Editing a nanobody against Helicobacter pylori single-stranded DNA-binding protein

The target was the SSB domain of the Helicobacter pylori single-stranded DNA-binding protein, which coats and protects exposed DNA strands. The site took in a helix, neighboring strands and loops, and the end of the domain. All structures and binding effects described here were predicted by computer, and none was measured in an experiment.

Target sequence: MFNKVIMVGRLTRNVELKYLPSGSAAATIGLATSRRFKKQDGTLGEEVCFIDARLFGRTAEIANQYLSKGSSVLIEGRLTYESWMDQTGKKNSRHTITADSLQFMD

Starting nanobody: EVQLVESGGGLVQPGGSLRLSCAASGFISLSGAFIHWVRRAPGKGEELVARLNVKHGSTYYADSVKGRFTISADISKNTAYLQMNSLRVEDTAVYYCARVRFPPGANINAEPETHWGQGTLVTVSS

The predicted pose of the binder on its target:
């Protein structure tokens, strides 16, 4: 089975760092990536994709130290399906990127 | 060769202020880097006092200095600053600046390029 996501994006907010019961770091970053193109009428269009990414361990700690809203990164990882019950009892889901590697792009 | 030069240290009374400068040479640019101010007090280890992301403007301050110290940079002068207000005896230390850079494409877990200054002594005493 193959599941790979590669994205260059900018952080939409500051890094959200937490420590797991094991003592390991876990971080979440919000990413935005965009695509610019010409429309048929000659004007410029833009598509923006927003997605959260999960970082763990040393990667999470370094990201918390050195990344902030507006930082540009290249992320490689896998697409992860997350689901949960919200406080009203509804099932919710989203996709996130679970990072294998992260590179500074600034 | 030394590529970062700190200045502005000296003797000051408690409650006083100092502004430290960290001037980078022409071969080293502060643009696109992180600036760290680290201090070492007699008999103690190193403490990261402040960090600035020069491009994005985000900052970090140690709890011990939060609200009293301000880190900044002037890219046109290739110089970083640490404004230290409401100084306390406990702030006595040698203060070092460092330029920390992750080149574009660098893995986040790789060792960054780091350049250190020689340090400047700050003494806070009655």
């Amino acid at each position: 089975m193959f599941n790979k996501v590669i994205m260059v994006g900018r952080l939409t907010r500051n890094v959200e760092l937490k420590y797991l019961p094991s003592g390991s770091a876990a971080a979440t970053i919000g990413l935005a990536t965009s695509r610019r193109f010409k429309k048929q009428d000659g004007t410029l269009g833009e598509e923006v994709c927003f997605i959260d990414a999960r970082l763990f361990g040393r990667t999470a700690e370094i990201a918390n130290q050195y990344l902030s809203k507006g930082s540009s990164v290249l992320i490689e990882g896998r697409l992860t399906y997350e689901s949960w019950m919200d406080q009203t009892g509804k099932k919710n889901s989203r996709h996130t990127i679970t990072a294998d590697s992260l590179q500074f792009m600034d | 060769e030394v590529q970062l030069v700190e200045s502005g240290g000296g003797l000051v009374q408690p409650g006083g202020s100092l502004r430290l400068s960290c001037a980078a040479s022409g071969f080293i640019s502060l643009s696109g880097a992180f600036i760290h101010w680290v201090r070492r007090a007699p008999g103690k280890g190193e403490e990261l006092v402040a960090r600035l992301n020069v491009k994005h403007g985000s900052t970090y301050y140690a709890d011990s200095v939060k609200g009293r110290f301000t880190i900044s940079a002037d890219i046109s002068k290739n110089t970083a600053y640490l404004q230290m207000n409401s100084l306390r005896v406990e702030d006595t230390a040698v203060y070092y600046c460092a330029r920390v850079r992750f080149p574009p494409g660098a893995n986040i877990n790789a060792e960054p390029e780091t350049h250190w200054g020689q340090g400047t002594l700050v003494t806070v005493s009655s």

Residues are numbered sequentially along each chain, not by an antibody scheme. At the start, the nanobody's Phe34, His36, Arg51, Val100 and Phe102, drawn from all three binding loops (CDRs), surrounded Tyr66 on the target helix. CDR2 also reached target Asp106, while the CDR3 backbone hydrogen-bonded to the target strand carrying Leu102 and Phe104. Each candidate was built on the best design so far, called the baseline, and compared with it.

The first candidate carried P104R in CDR3, where proline only grazed target Phe104 and Asp106. Computed binding went up, and the edit entered the baseline. The arginine lay against target Met105 and hydrogen-bonded to its backbone, suggesting that a longer side chain with hydrogen-bond donors could use a partner unavailable to proline.

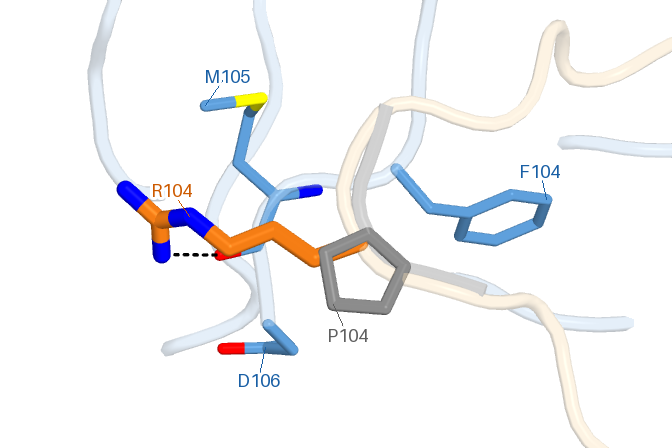
P104R near target Phe104, Met105 and Asp106, with the old side chain gray, the new one orange and target residues blue. Dashes in these pictures mark polar contacts in a single prediction; the text counts only contacts that most of the models share.

Next came N53G, K55R and N109G. Binder Asn53 had brushed target Tyr66 and Ser68, Lys55 had formed a salt bridge with target Asp106 close to the like-charged Arg10, and Asn109 had touched target Arg58 and hydrogen-bonded to Thr59. This was a slightly poorer predicted binder and was dropped. Arg55 met Asp106 without the salt bridge, Gly53 had no stable contact, and Gly109 bonded to Arg58 through its backbone. Binder Glu111 gained a salt bridge to Arg58. The glycines may have loosened the loops, but no edit could be singled out.

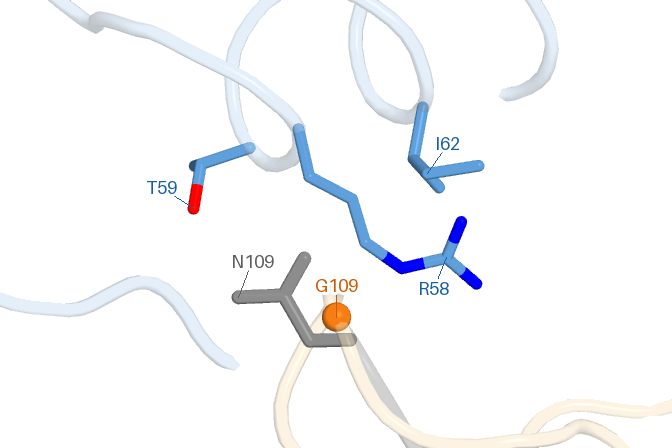
N109G beside target Arg58, Thr59 and Ile62.

H56L and A106Y were tried together. Binder His56 had rested on target Gly70 and Ser71 and hydrogen-bonded to Asp106, while binder Ala106 paired backbones with target Phe104. The modelled interface deteriorated. Tyrosine preserved the backbone bond, but leucine kept only the Ser71 contact, making the lost histidine interactions a plausible cause.

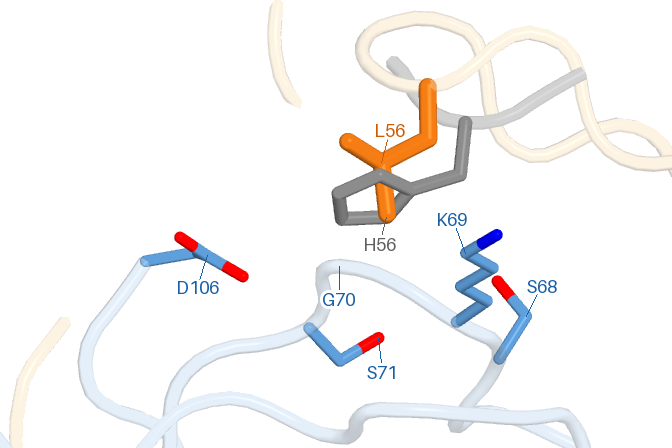
H56L with target Ser68, Lys69, Gly70, Ser71 and Asp106.

N109W replaced the CDR3 asparagine that contacted target Arg58 and Thr59. Computed binding fell sharply, and the nanobody could no longer be placed reliably. Tryptophan was probably too bulky for this end of the helix.

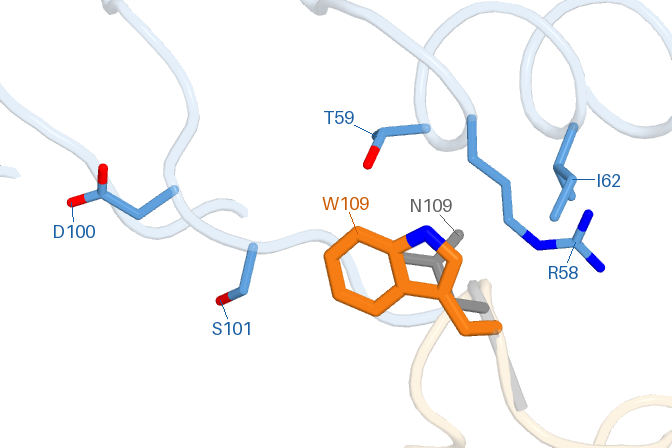
N109W among target Arg58, Thr59, Ile62, Asp100 and Ser101.

F102P changed the CDR3 residue lying against both Tyr66 and Phe104 of the target. The candidate was predicted to bind far worse, with no trustworthy bound structure. Proline likely removed an aromatic link between helix and strand, and it may also have bent the loop.

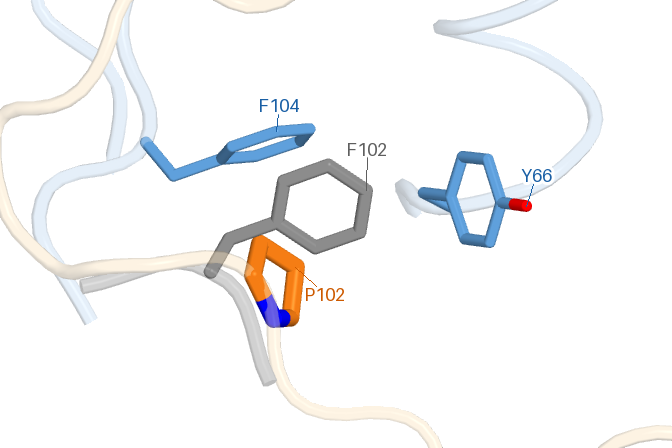
F102P next to target Tyr66 and Phe104.

Another candidate combined S58Q, G105Y and I108W. Binder Ser58 had skimmed target Ser68, and Gly105 had paired backbones with target Phe104. Binder Ile108 had nestled among target Thr59, Ile62, Ala63, Leu102 and Phe104, also bonding to the Leu102 backbone. The modelled interface deteriorated severely, leaving the binding geometry uncertain. Large rings may not have fitted where CDR3 ran so close to the target, though the edits were not tested separately.

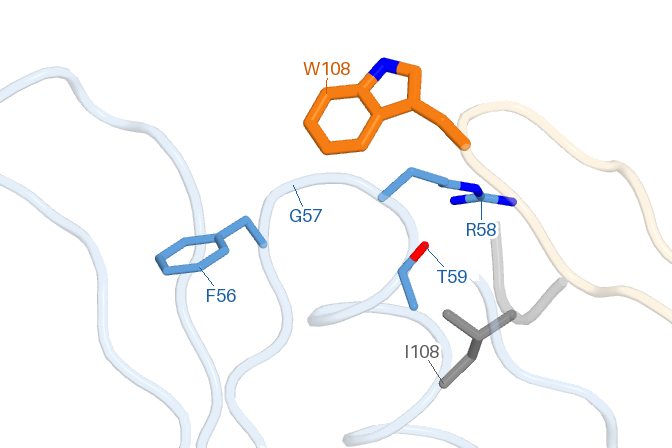
I108W with target Phe56, Gly57, Arg58 and Thr59, the old binder overlaid on the new pose.

P103Q altered a CDR3 proline in faint contact with target Phe104. Computed binding was essentially unchanged, so the baseline stayed. Despite a few added contacts elsewhere, glutamine hardly reached Phe104 either, which suggested that this side chain mattered little.

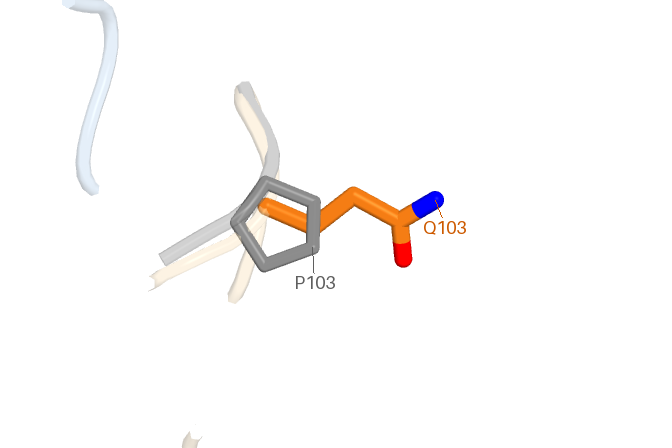
P103Q, with no target residue near enough to draw.

K55R returned alongside S58A, editing the CDR2 lysine near target Asp106 and Arg10 and the serine that skimmed target Ser68. The pair made a better predicted binder, and both edits were kept. Arg55 leaned on Asp106, giving up the salt bridge but also the close approach to Arg10, while Ala58 still only skimmed Ser68. Reduced charge repulsion might have helped, although either edit could have been responsible.

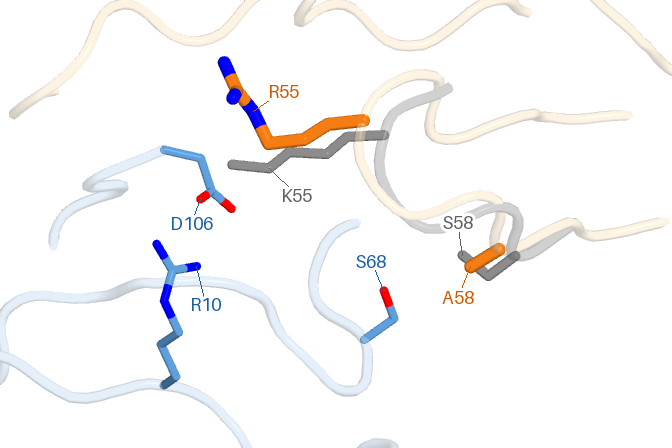
K55R and S58A with target Arg10, Ser68 and Asp106.

N109L, A110D and E111I then rewrote a stretch of CDR3. Asn109 had hydrogen-bonded to target Thr59, Ala110 had no lasting contact, and Glu111 just reached target Arg58. The modelled interface improved slightly, and all three joined the baseline. Only Leu109 held a steady contact, against Arg58. Nonpolar packing along that arginine's carbon chain could explain the small gain, but the other edits may have contributed.

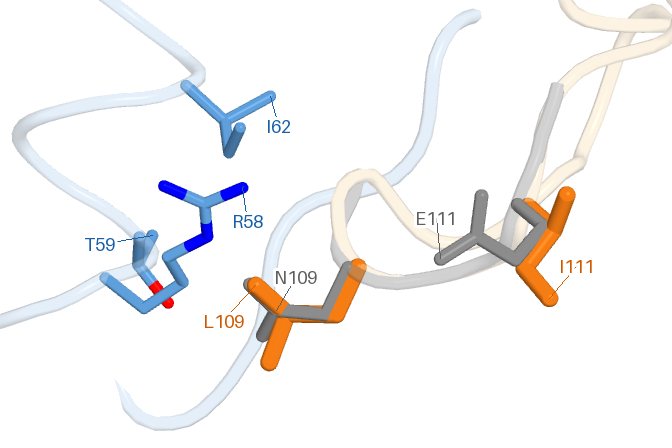
N109L and E111I near target Arg58, Thr59 and Ile62.

R51H was paired with F102H. Binder Arg51 had pressed against target Gln65 and Tyr66 and hydrogen-bonded to the Gln65 backbone, while Phe102 spanned target Tyr66 and Phe104. Computed binding went down steeply, and no dependable arrangement emerged. Histidine, shorter than arginine and more polar than phenylalanine, may have been an inadequate substitute at either position.

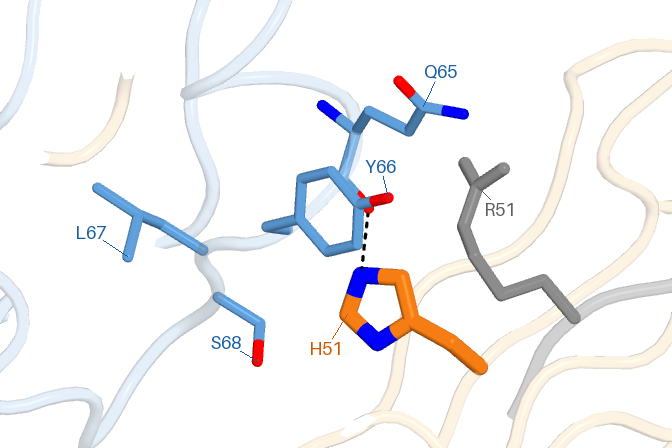
R51H beside target Gln65, Tyr66, Leu67 and Ser68.

F102T and A106Y edited that same phenylalanine and the alanine whose backbone bonded to target Phe104. The result was a much poorer predicted binder with no credible placement. A106Y had earlier left the backbone pairing intact, so suspicion fell mainly on losing the Phe102 ring.

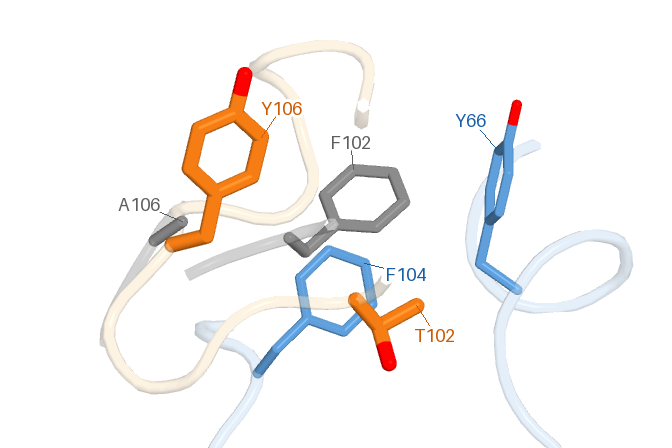
F102T and A106Y with target Tyr66 and Phe104.

R51L and H56L put leucines into CDR2, replacing the arginine bonded to target Gln65 and the histidine bonded to target Asp106. This candidate was predicted to bind worse. Leu51 still touched target Gln65 and Tyr66, and Leu56 touched target Ser71, but neither side chain could hydrogen-bond. Packing alone was apparently insufficient here.

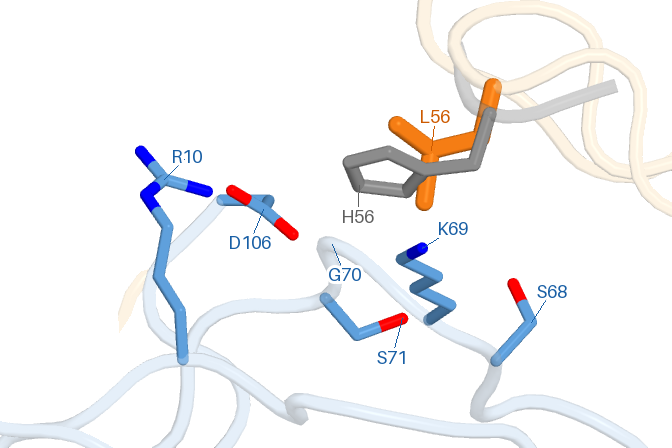
H56L amid target Arg10, Ser68, Lys69, Gly70, Ser71 and Asp106.

L109D exchanged the leucine resting on target Arg58 for aspartate. Computed binding went down. Yet Asp109 made a salt bridge and a backbone hydrogen bond with Arg58, and bonded to target Thr59, so its own contacts did not explain the result. Stripping water from the charge may have cost more than those bonds repaid. Binder His36 also lost a hydrogen bond to target Tyr66.

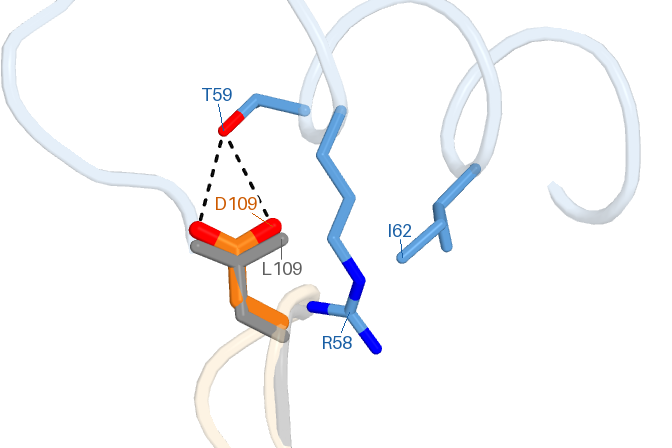
L109D beside target Arg58, Thr59 and Ile62.

R51L was then tried alone, at the arginine contacting target Gln65 and Tyr66. The modelled interface deteriorated. Leucine stayed against both residues but lacked the bond to the Gln65 backbone, implying that the arginine's polar tip was useful.

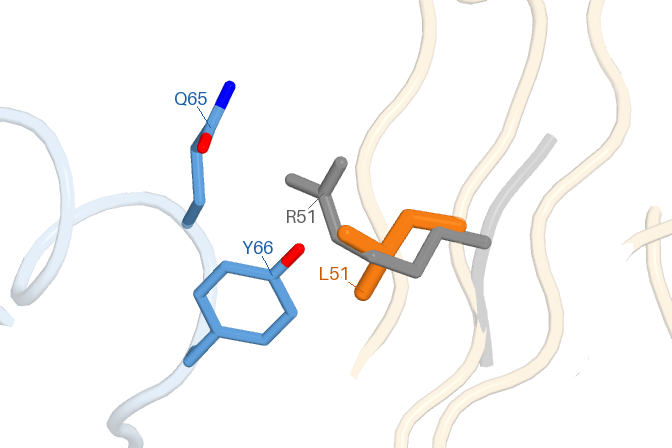
R51L next to target Gln65 and Tyr66.

R101F replaced a CDR3 arginine that had no persistent target contact. Computed binding rose slightly, and the edit was carried forward. Phenylalanine made no steady contact either, so the interface offered no explanation, though an effect on loop shape was possible.

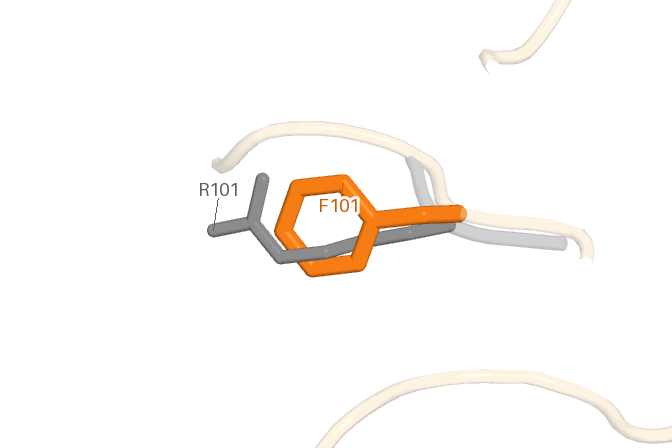
R101F, with no target residue within drawing range.

H56L was also combined with A58N. The histidine had contacted target Gly70, Ser71 and Asp106, and the alanine had grazed target Ser68. The candidate was a poorer predicted binder. Asn58 settled against Ser68 and Leu56 retained the Gly70 and Ser71 contacts, but the hydrogen bond to Asp106 disappeared, again a plausible cause. Binder Arg55 also gained a salt bridge to Asp106 while approaching the positive target Arg10.

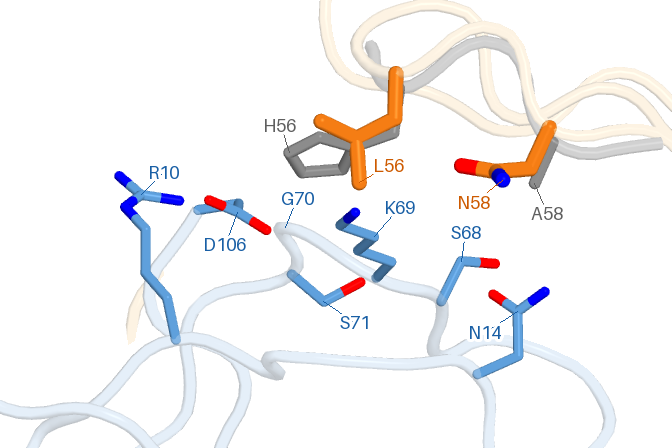
H56L and A58N with target Arg10, Asn14, Ser68, Lys69, Gly70, Ser71 and Asp106.

The best design overall carried K55R, S58A, R101F, P104R, N109L, A110D and E111I. It was predicted to bind far better than the starting nanobody, with moderate confidence in the modelled interface.

Final nanobody: EVQLVESGGGLVQPGGSLRLSCAASGFISLSGAFIHWVRRAPGKGEELVARLNVRHGATYYADSVKGRFTISADISKNTAYLQMNSLRVEDTAVYYCARVFFPRGANILDIPETHWGQGTLVTVSS

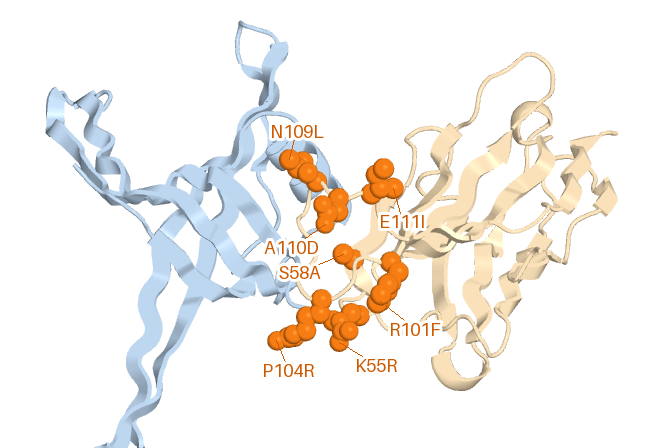
The final complex, with the target pale blue, the binder pale orange and side chains that differ from the start as orange spheres.

The predictions favored a binder that enclosed target Tyr66 and paired its CDR3 backbone with target Leu102 and Phe104. On the nanobody, Phe34, His36, Val100 and a hydrophobic aromatic ring at 102 lined Tyr66, small Gly105 and Ala106 followed the strand, and aliphatic Ile108 sat between strand and helix. Around this core, the favored side chains could hydrogen-bond: Arg51 and Arg104 to the backbones of target Gln65 and Met105, and His56 to target Asp106. Binder Arg55 and Ala58 were favored as a pair, and position 109 did best with a medium-sized, uncharged residue.

The binder changes to avoid, according to the predictions, were replacing Phe102, placing leucine at 51, and placing tryptophan or aspartate at 109. Leucine at 56 and large rings at 105 and 108 also looked unfavorable, although they were only tried alongside other edits.